# Single mutations in a nanobody against a Pseudomonas AAA family ATPase

The starting design is a 112-residue nanobody (VHH) modelled against an AAA family ATPase from Pseudomonas. It rests on the target through its CDR2 and CDR3 loops and part of its framework.

Target sequence: MHIGIFGLSGAGKTTATKWLACNNLNYVAISASQLIKEYGGVIEYEKLGKKCISSNQDALVMAYEKFKSTHPNTLIELHSIIESEHDVVDIDIRILRELDIDAAFFIAIEPHELGRRRRSDVTKKRKIVCDSELKALQLRAIDVCQAALGDKLRIVDSVFAAAEIEKFITSTSRP

Starting nanobody sequence: EVQLVESGGGLVQAGGSLRLSCVASGISSNLDSMAWYRQPPGNERDWVATIFGDGIVYADSVKGRFTVSRDNAKNTLYLQMNSLEPEDTATYYCWDMSSMIWGQGTLVTVSS

Numbering is sequential along each chain and follows no antibody scheme. In the nanobody's CDR3, Trp95, Met97 and Met100 cover the target segments Ala108 to Glu110 and Ile155 to Asp157. In CDR2, Phe52 lies against a target helix and Val57 meets a target loop.

In the framework, Tyr37 hydrogen-bonds to the target's Glu164 and the backbone of its Ile155, while Asp46 forms a salt bridge with target Lys167. Nanobody Trp47 leans on target Arg154, and nanobody Arg45 and Trp102 contact target Phe160, with Trp102 also hydrogen-bonding to target Asp157.

All structures and binding effects described here are computed, and only experiments could confirm them. Each variant makes one mutation in the running best, which is initially the starting design.

## Valine in place of Trp95

Trp95, in CDR3, spreads its rings over the target's strand residues Ala108, Ile155, Val156 and Asp157. With valine here, predicted affinity falls sharply, and the starting design remains the running best. The variant cannot be placed reliably on the target. Valine is hydrophobic but much smaller, so it probably leaves a gap in the middle of the interface.

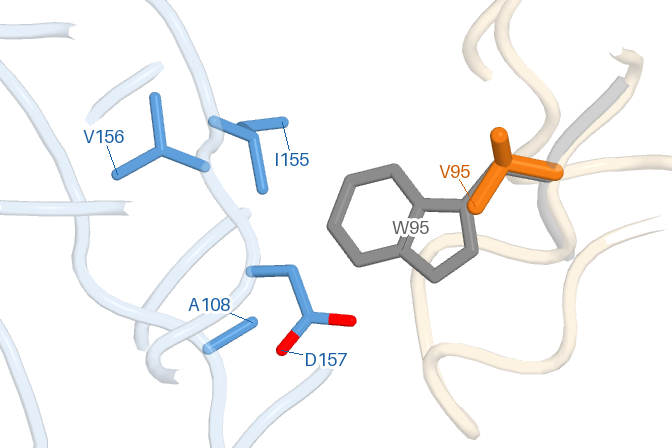
Valine (orange) in place of Trp95 (gray), with the variant laid onto the earlier pose beside target Ala108, Ile155, Val156 and Asp157 (blue). Dashes in these pictures mark polar contacts in a single prediction; the discussion ignores those that don't recur across predictions.

## Aspartate in place of Ser99

Aspartate replaces Ser99, a CDR3 residue that only grazes the target's Lys135. The variant ranks better and becomes the running best. Asp99 forms a salt bridge with Lys135, and pairing a negative carboxylate with that positive side chain plausibly accounts for the gain in this sequence context.

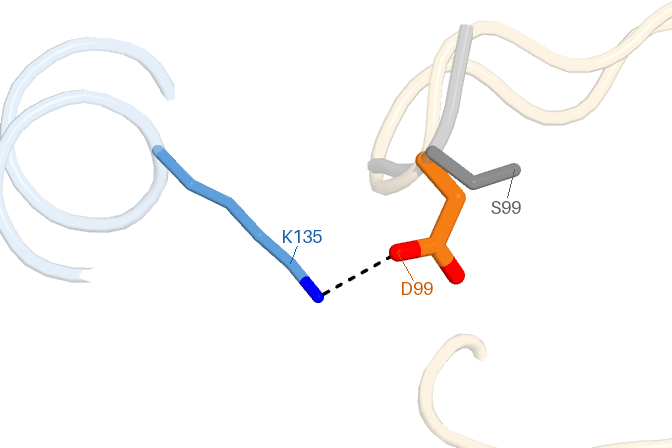
Aspartate in place of Ser99, with target Lys135.

## Glycine in place of Ser98

Neighbouring Ser98 lightly brushes Lys135 and Leu139 on the target helix, and glycine removes its side chain. Predicted binding is essentially unchanged, so serine stays. Gly98 makes only faint contact with the same residues and with target Pro111, suggesting that the serine hydroxyl contributes little.

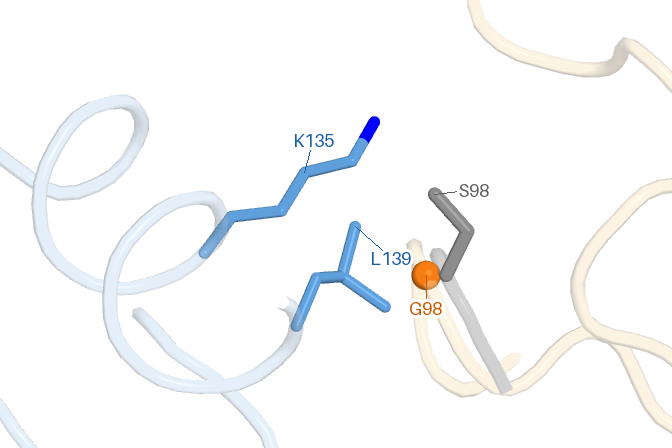
Glycine in place of Ser98, with target Lys135 and Leu139.

## Threonine in place of Phe52

In the running best, the ring of Phe52 in CDR2 lies against the target's Ile142, Asp143, Gln146 and Ile155. Threonine here is expected to reduce affinity and is not kept. Thr52 retains just a glancing contact with Gln146. A short, partly polar side chain seems unable to reach the isoleucines that the ring covers.

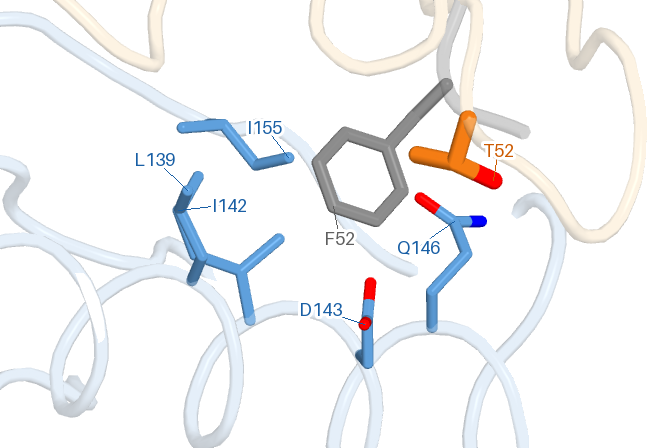
Threonine in place of Phe52, with target Leu139, Ile142, Asp143, Gln146 and Ile155.

## Tyrosine in place of Ser98

This variant puts a phenol ring where Ser98 skims the target's Lys135 and Leu139. Predicted binding is weaker, and the running best stands. Tyr98 presses more fully against both residues, but the nanobody's Met100 loses its contact with target Asp157. The ring may win its local contacts at the cost of shifting the rest of CDR3.

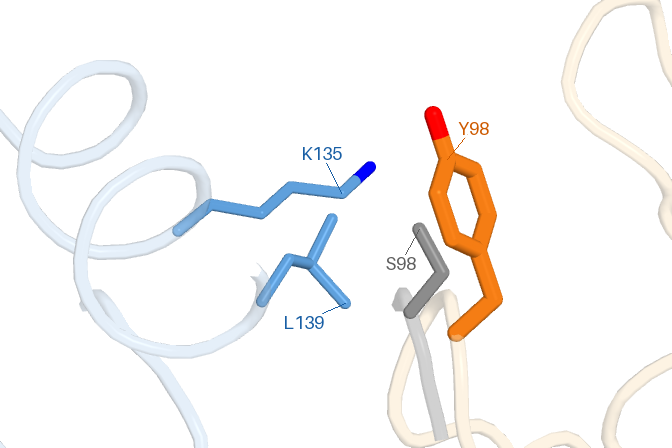
Tyrosine in place of Ser98, with target Lys135 and Leu139.

## Tryptophan in place of Ser98

Tryptophan now replaces the same serine, at the fringe of target Lys135 and Leu139. The variant ranks far worse and is set aside. No dependable binding arrangement emerges, so its contacts cannot be read. Taken with glycine and tyrosine, the result suggests that room at position 98 is limited and that the penalty grows with bulk.

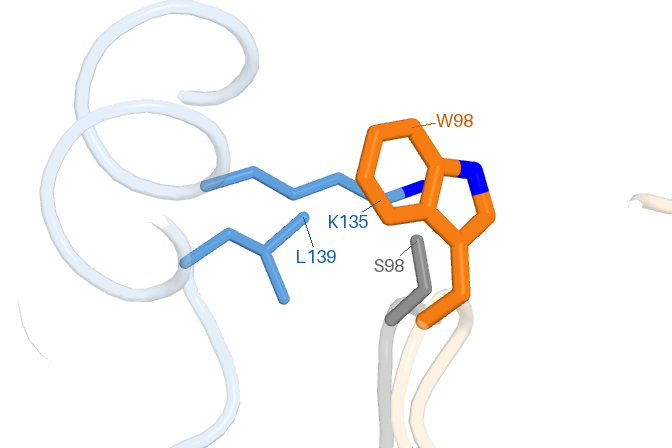
Tryptophan in place of Ser98, with target Lys135 and Leu139.

## Glutamine in place of Phe52

Glutamine substitutes a flexible polar side chain for the ring that covers target Ile142, Asp143, Gln146 and Ile155. Predicted affinity falls steeply, and Phe52 stays. Gln52 hydrogen-bonds to Asp143, but the ring's packing is gone, and the nanobody's Val57 no longer rests on target Asp151. The hydrogen bond, which must compete with water, apparently cannot repay the loss of buried hydrophobic surface.

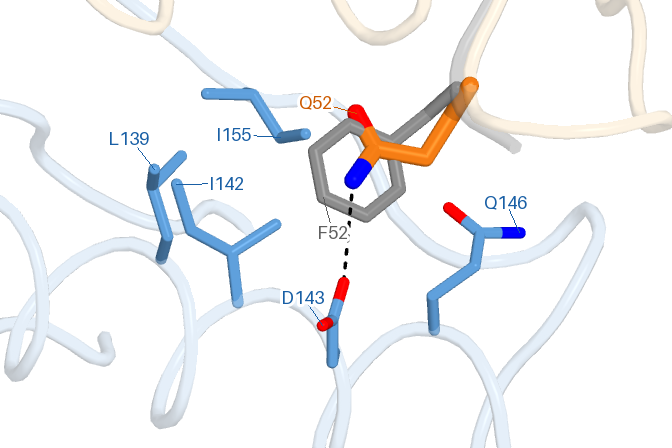
Glutamine in place of Phe52, with target Leu139, Ile142, Asp143, Gln146 and Ile155.

## Isoleucine in place of Asp99

Isoleucine replaces the aspartate that pairs with the target's Lys135. The mutation is expected to hurt binding, so Asp99 is retained. Ile99 scarcely reaches the lysine. The cost may reflect the missing salt bridge, the poor match of a branched hydrophobic group to a charged neighbour, or both.

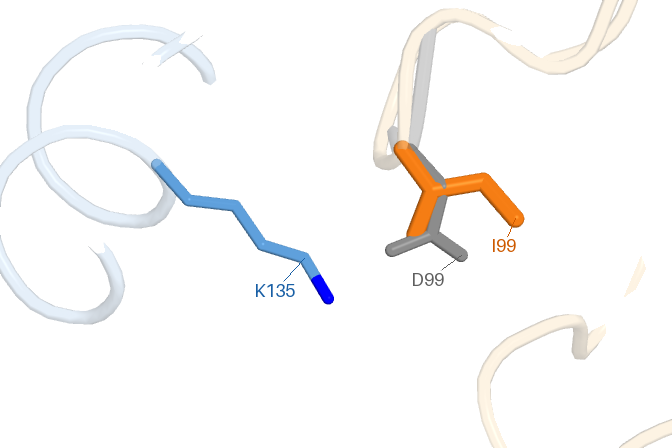
Isoleucine in place of Asp99, with target Lys135.

## Valine in place of Phe52

Valine puts a compact nonpolar group where Phe52 meets target Ile142, Asp143, Gln146 and Ile155. This variant ranks worse and is dropped. Val52 still contacts Ile142 and Gln146 but gives up Asp143 and Ile155. Hydrophobic character alone appears insufficient, as the side chain probably also needs the breadth to span helix and strand.

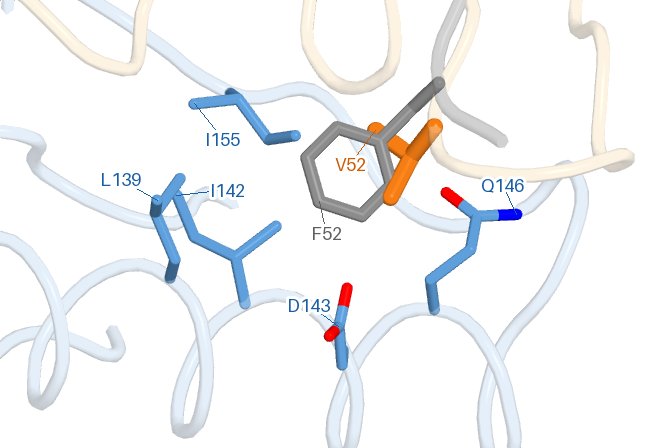
Valine in place of Phe52, with target Leu139, Ile142, Asp143, Gln146 and Ile155.

## Proline in place of Ser28

Ser28, in CDR1, has only marginal contact with the target's Lys135. With proline here, predicted affinity holds about level, and the mutation is not carried forward. Pro28 makes no consistent contact with the target. The position is probably too peripheral for a stiffer backbone or a lost hydroxyl to matter.

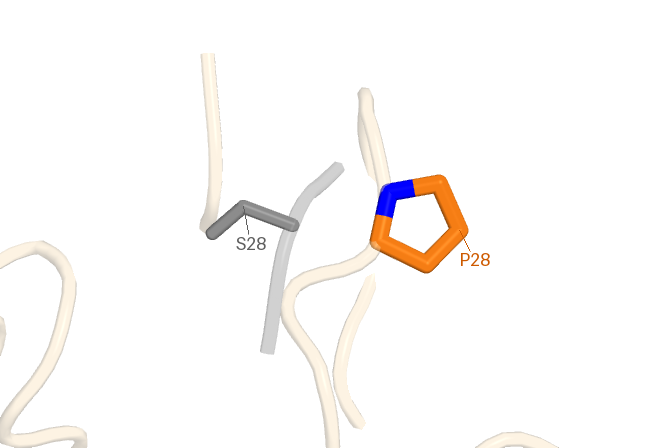
Proline in place of Ser28, with the old binder laid onto the new pose and no target residue near enough to be drawn.

## Isoleucine in place of Met97

Met97, in CDR3, sits against Ile155 on a target strand. Isoleucine here is expected to enhance affinity, and it joins Asp99 in the running best. Ile97 touches the same target residue, so the contacts alone do not explain the gain. One possibility is that the branched, less flexible side chain fits more snugly or gives up less freedom on binding.

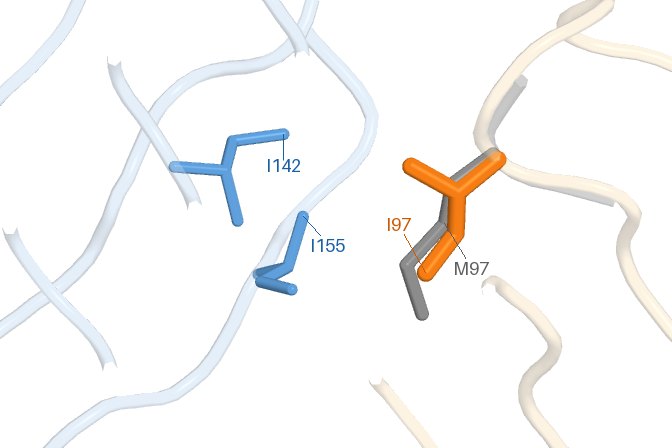
Isoleucine in place of Met97, with target Ile142 and Ile155.

## Serine in place of Asp99

With Ile97 now present, this variant restores the original serine where Asp99 forms its salt bridge with target Lys135. It ranks about the same, and the running best keeps Asp99. Ser99 again only grazes the lysine. The salt bridge thus seems dispensable in this background, although aspartate ranks better than serine alongside Met97. The contacts do not show why, but a mutation's value may depend on its neighbours.

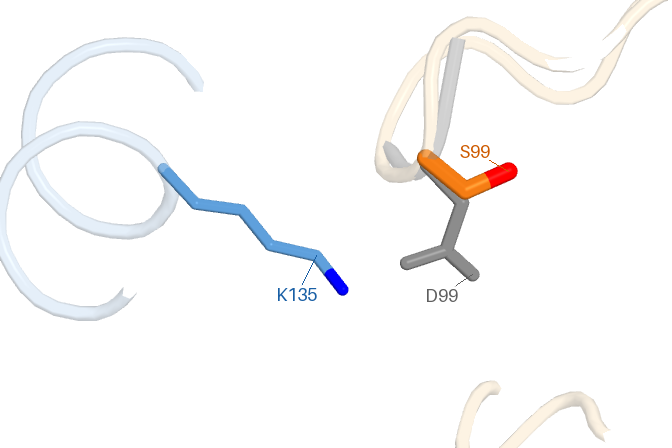
Serine in place of Asp99, with target Lys135.

## Glutamate in place of Ile97

Glutamate brings a negative charge to the spot where Ile97 meets the target's Ile155. Predicted binding is far weaker, and Ile97 stays. The modelled complex is too uncertain to interpret. A likely cause is that the carboxylate would have to shed its water to sit against a hydrocarbon side chain that offers nothing in return.

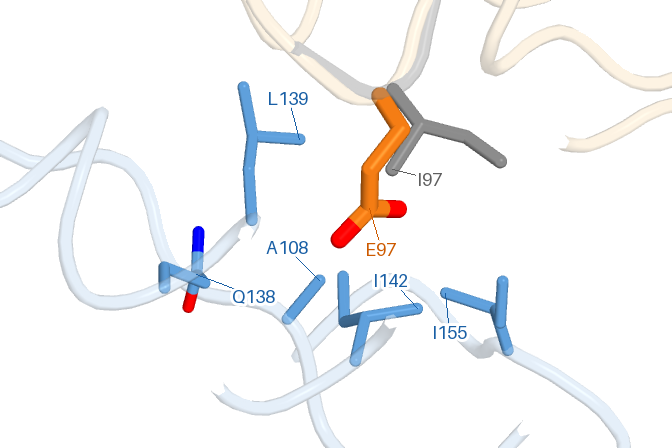
Glutamate in place of Ile97, with the variant laid onto the earlier pose beside target Ala108, Gln138, Leu139, Ile142 and Ile155.

## Tryptophan in place of Phe52

In the running best, Phe52 now contacts target Leu139 as well as Ile142, Asp143, Gln146 and Ile155. With tryptophan here, predicted affinity rises, and the variant becomes the running best.

Trp52 keeps all those contacts and adds a hydrogen bond to Asp143. Elsewhere, the nanobody's framework Glu44 comes to rest on target Ala163, while its Met100 loses touch with target Asp157. The indole probably suits this mixed surface because it offers both a broad face for the hydrophobic residues and an NH group for the aspartate. Glutamine bonds to the same aspartate without such a face, which suggests that the bond pays only when packing is preserved.

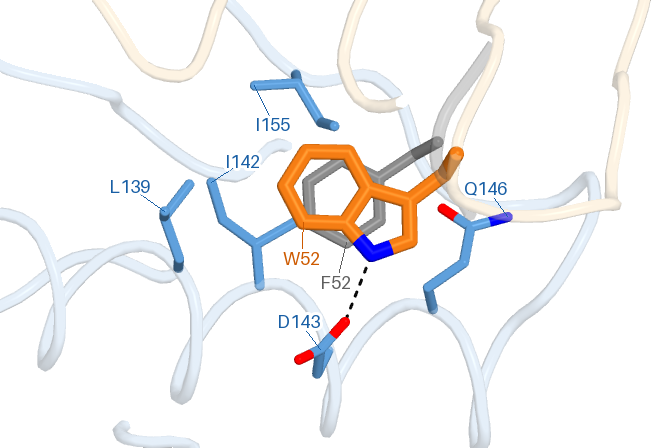
Tryptophan in place of Phe52, with target Leu139, Ile142, Asp143, Gln146 and Ile155.

## Leucine in place of Val57

Leucine lengthens the side chain at Val57, the CDR2 residue that leans on Asp151 in a target loop. No appreciable change in affinity is expected, so valine remains. Leu57 contacts the same aspartate, and its extra carbon apparently finds little further hydrophobic surface to cover.

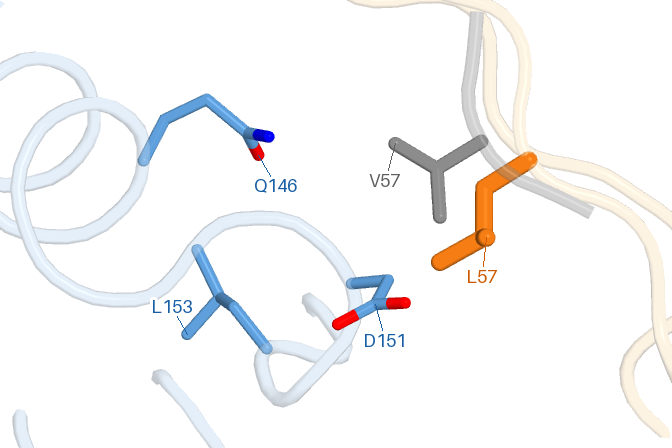
Leucine in place of Val57, with target Gln146, Asp151 and Leu153.

## Lysine in place of Met100

Met100, in CDR3, lies along the target's Ala108, Ile109 and Glu110, and lysine offers a similarly long chain with a positive tip. The variant ranks far worse and is not adopted. Its position on the target cannot be predicted with confidence. Although Glu110 is a potential charge partner, methionine probably fills a largely nonpolar niche where burying a charge costs more than pairing could return.

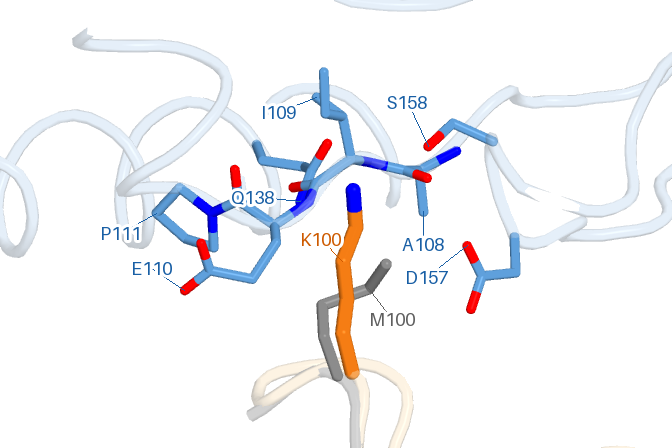
Lysine in place of Met100, with the variant laid onto the earlier pose beside target Ala108, Ile109, Glu110 and nearby residues.

## The final design

The overall best carries tryptophan in place of Phe52, isoleucine in place of Met97 and aspartate in place of Ser99. It ranks far better than the starting design, and its interface is predicted with confidence.

Final nanobody sequence: EVQLVESGGGLVQAGGSLRLSCVASGISSNLDSMAWYRQPPGNERDWVATIWGDGIVYADSVKGRFTVSRDNAKNTLYLQMNSLEPEDTATYYCWDISDMIWGQGTLVTVSS

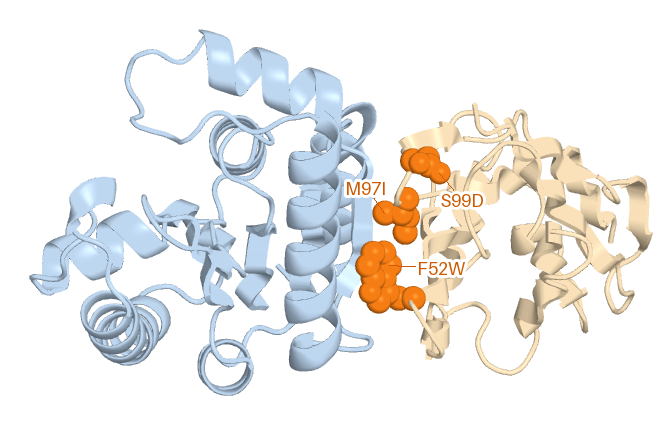
The whole final complex, with the target in pale blue, the nanobody in pale orange and the side chains of Trp52, Ile97 and Asp99 as orange spheres.

## What this target wants from a binder

The predictions favor broad hydrophobic coverage of the target's Ile155, the strand residues around it and the adjacent helix. On the nanobody, this means tryptophan at position 95 and a large aromatic residue at 52, where tryptophan also supplies a hydrogen bond to target Asp143. It also means nonpolar side chains at 97 and 100, with isoleucine and methionine, respectively, the best of those tried. Framework residues Tyr37, Arg45, Asp46, Trp47 and Trp102 contact the target in both the starting and final designs, though no variant tests their contribution.

Near target Lys135, the predictions favor a small residue at nanobody position 98 and a short polar one at 99, where aspartate and serine rank alike once Ile97 is present. Positions 28 and 57 are indifferent to the one mutation tried at each. The changes to avoid, by these predictions, are shrinking the side chain at 52 or 95, trading ring packing at 52 for a hydrogen bond, and placing glutamate at 97, lysine at 100, a bulky ring at 98 or isoleucine at 99.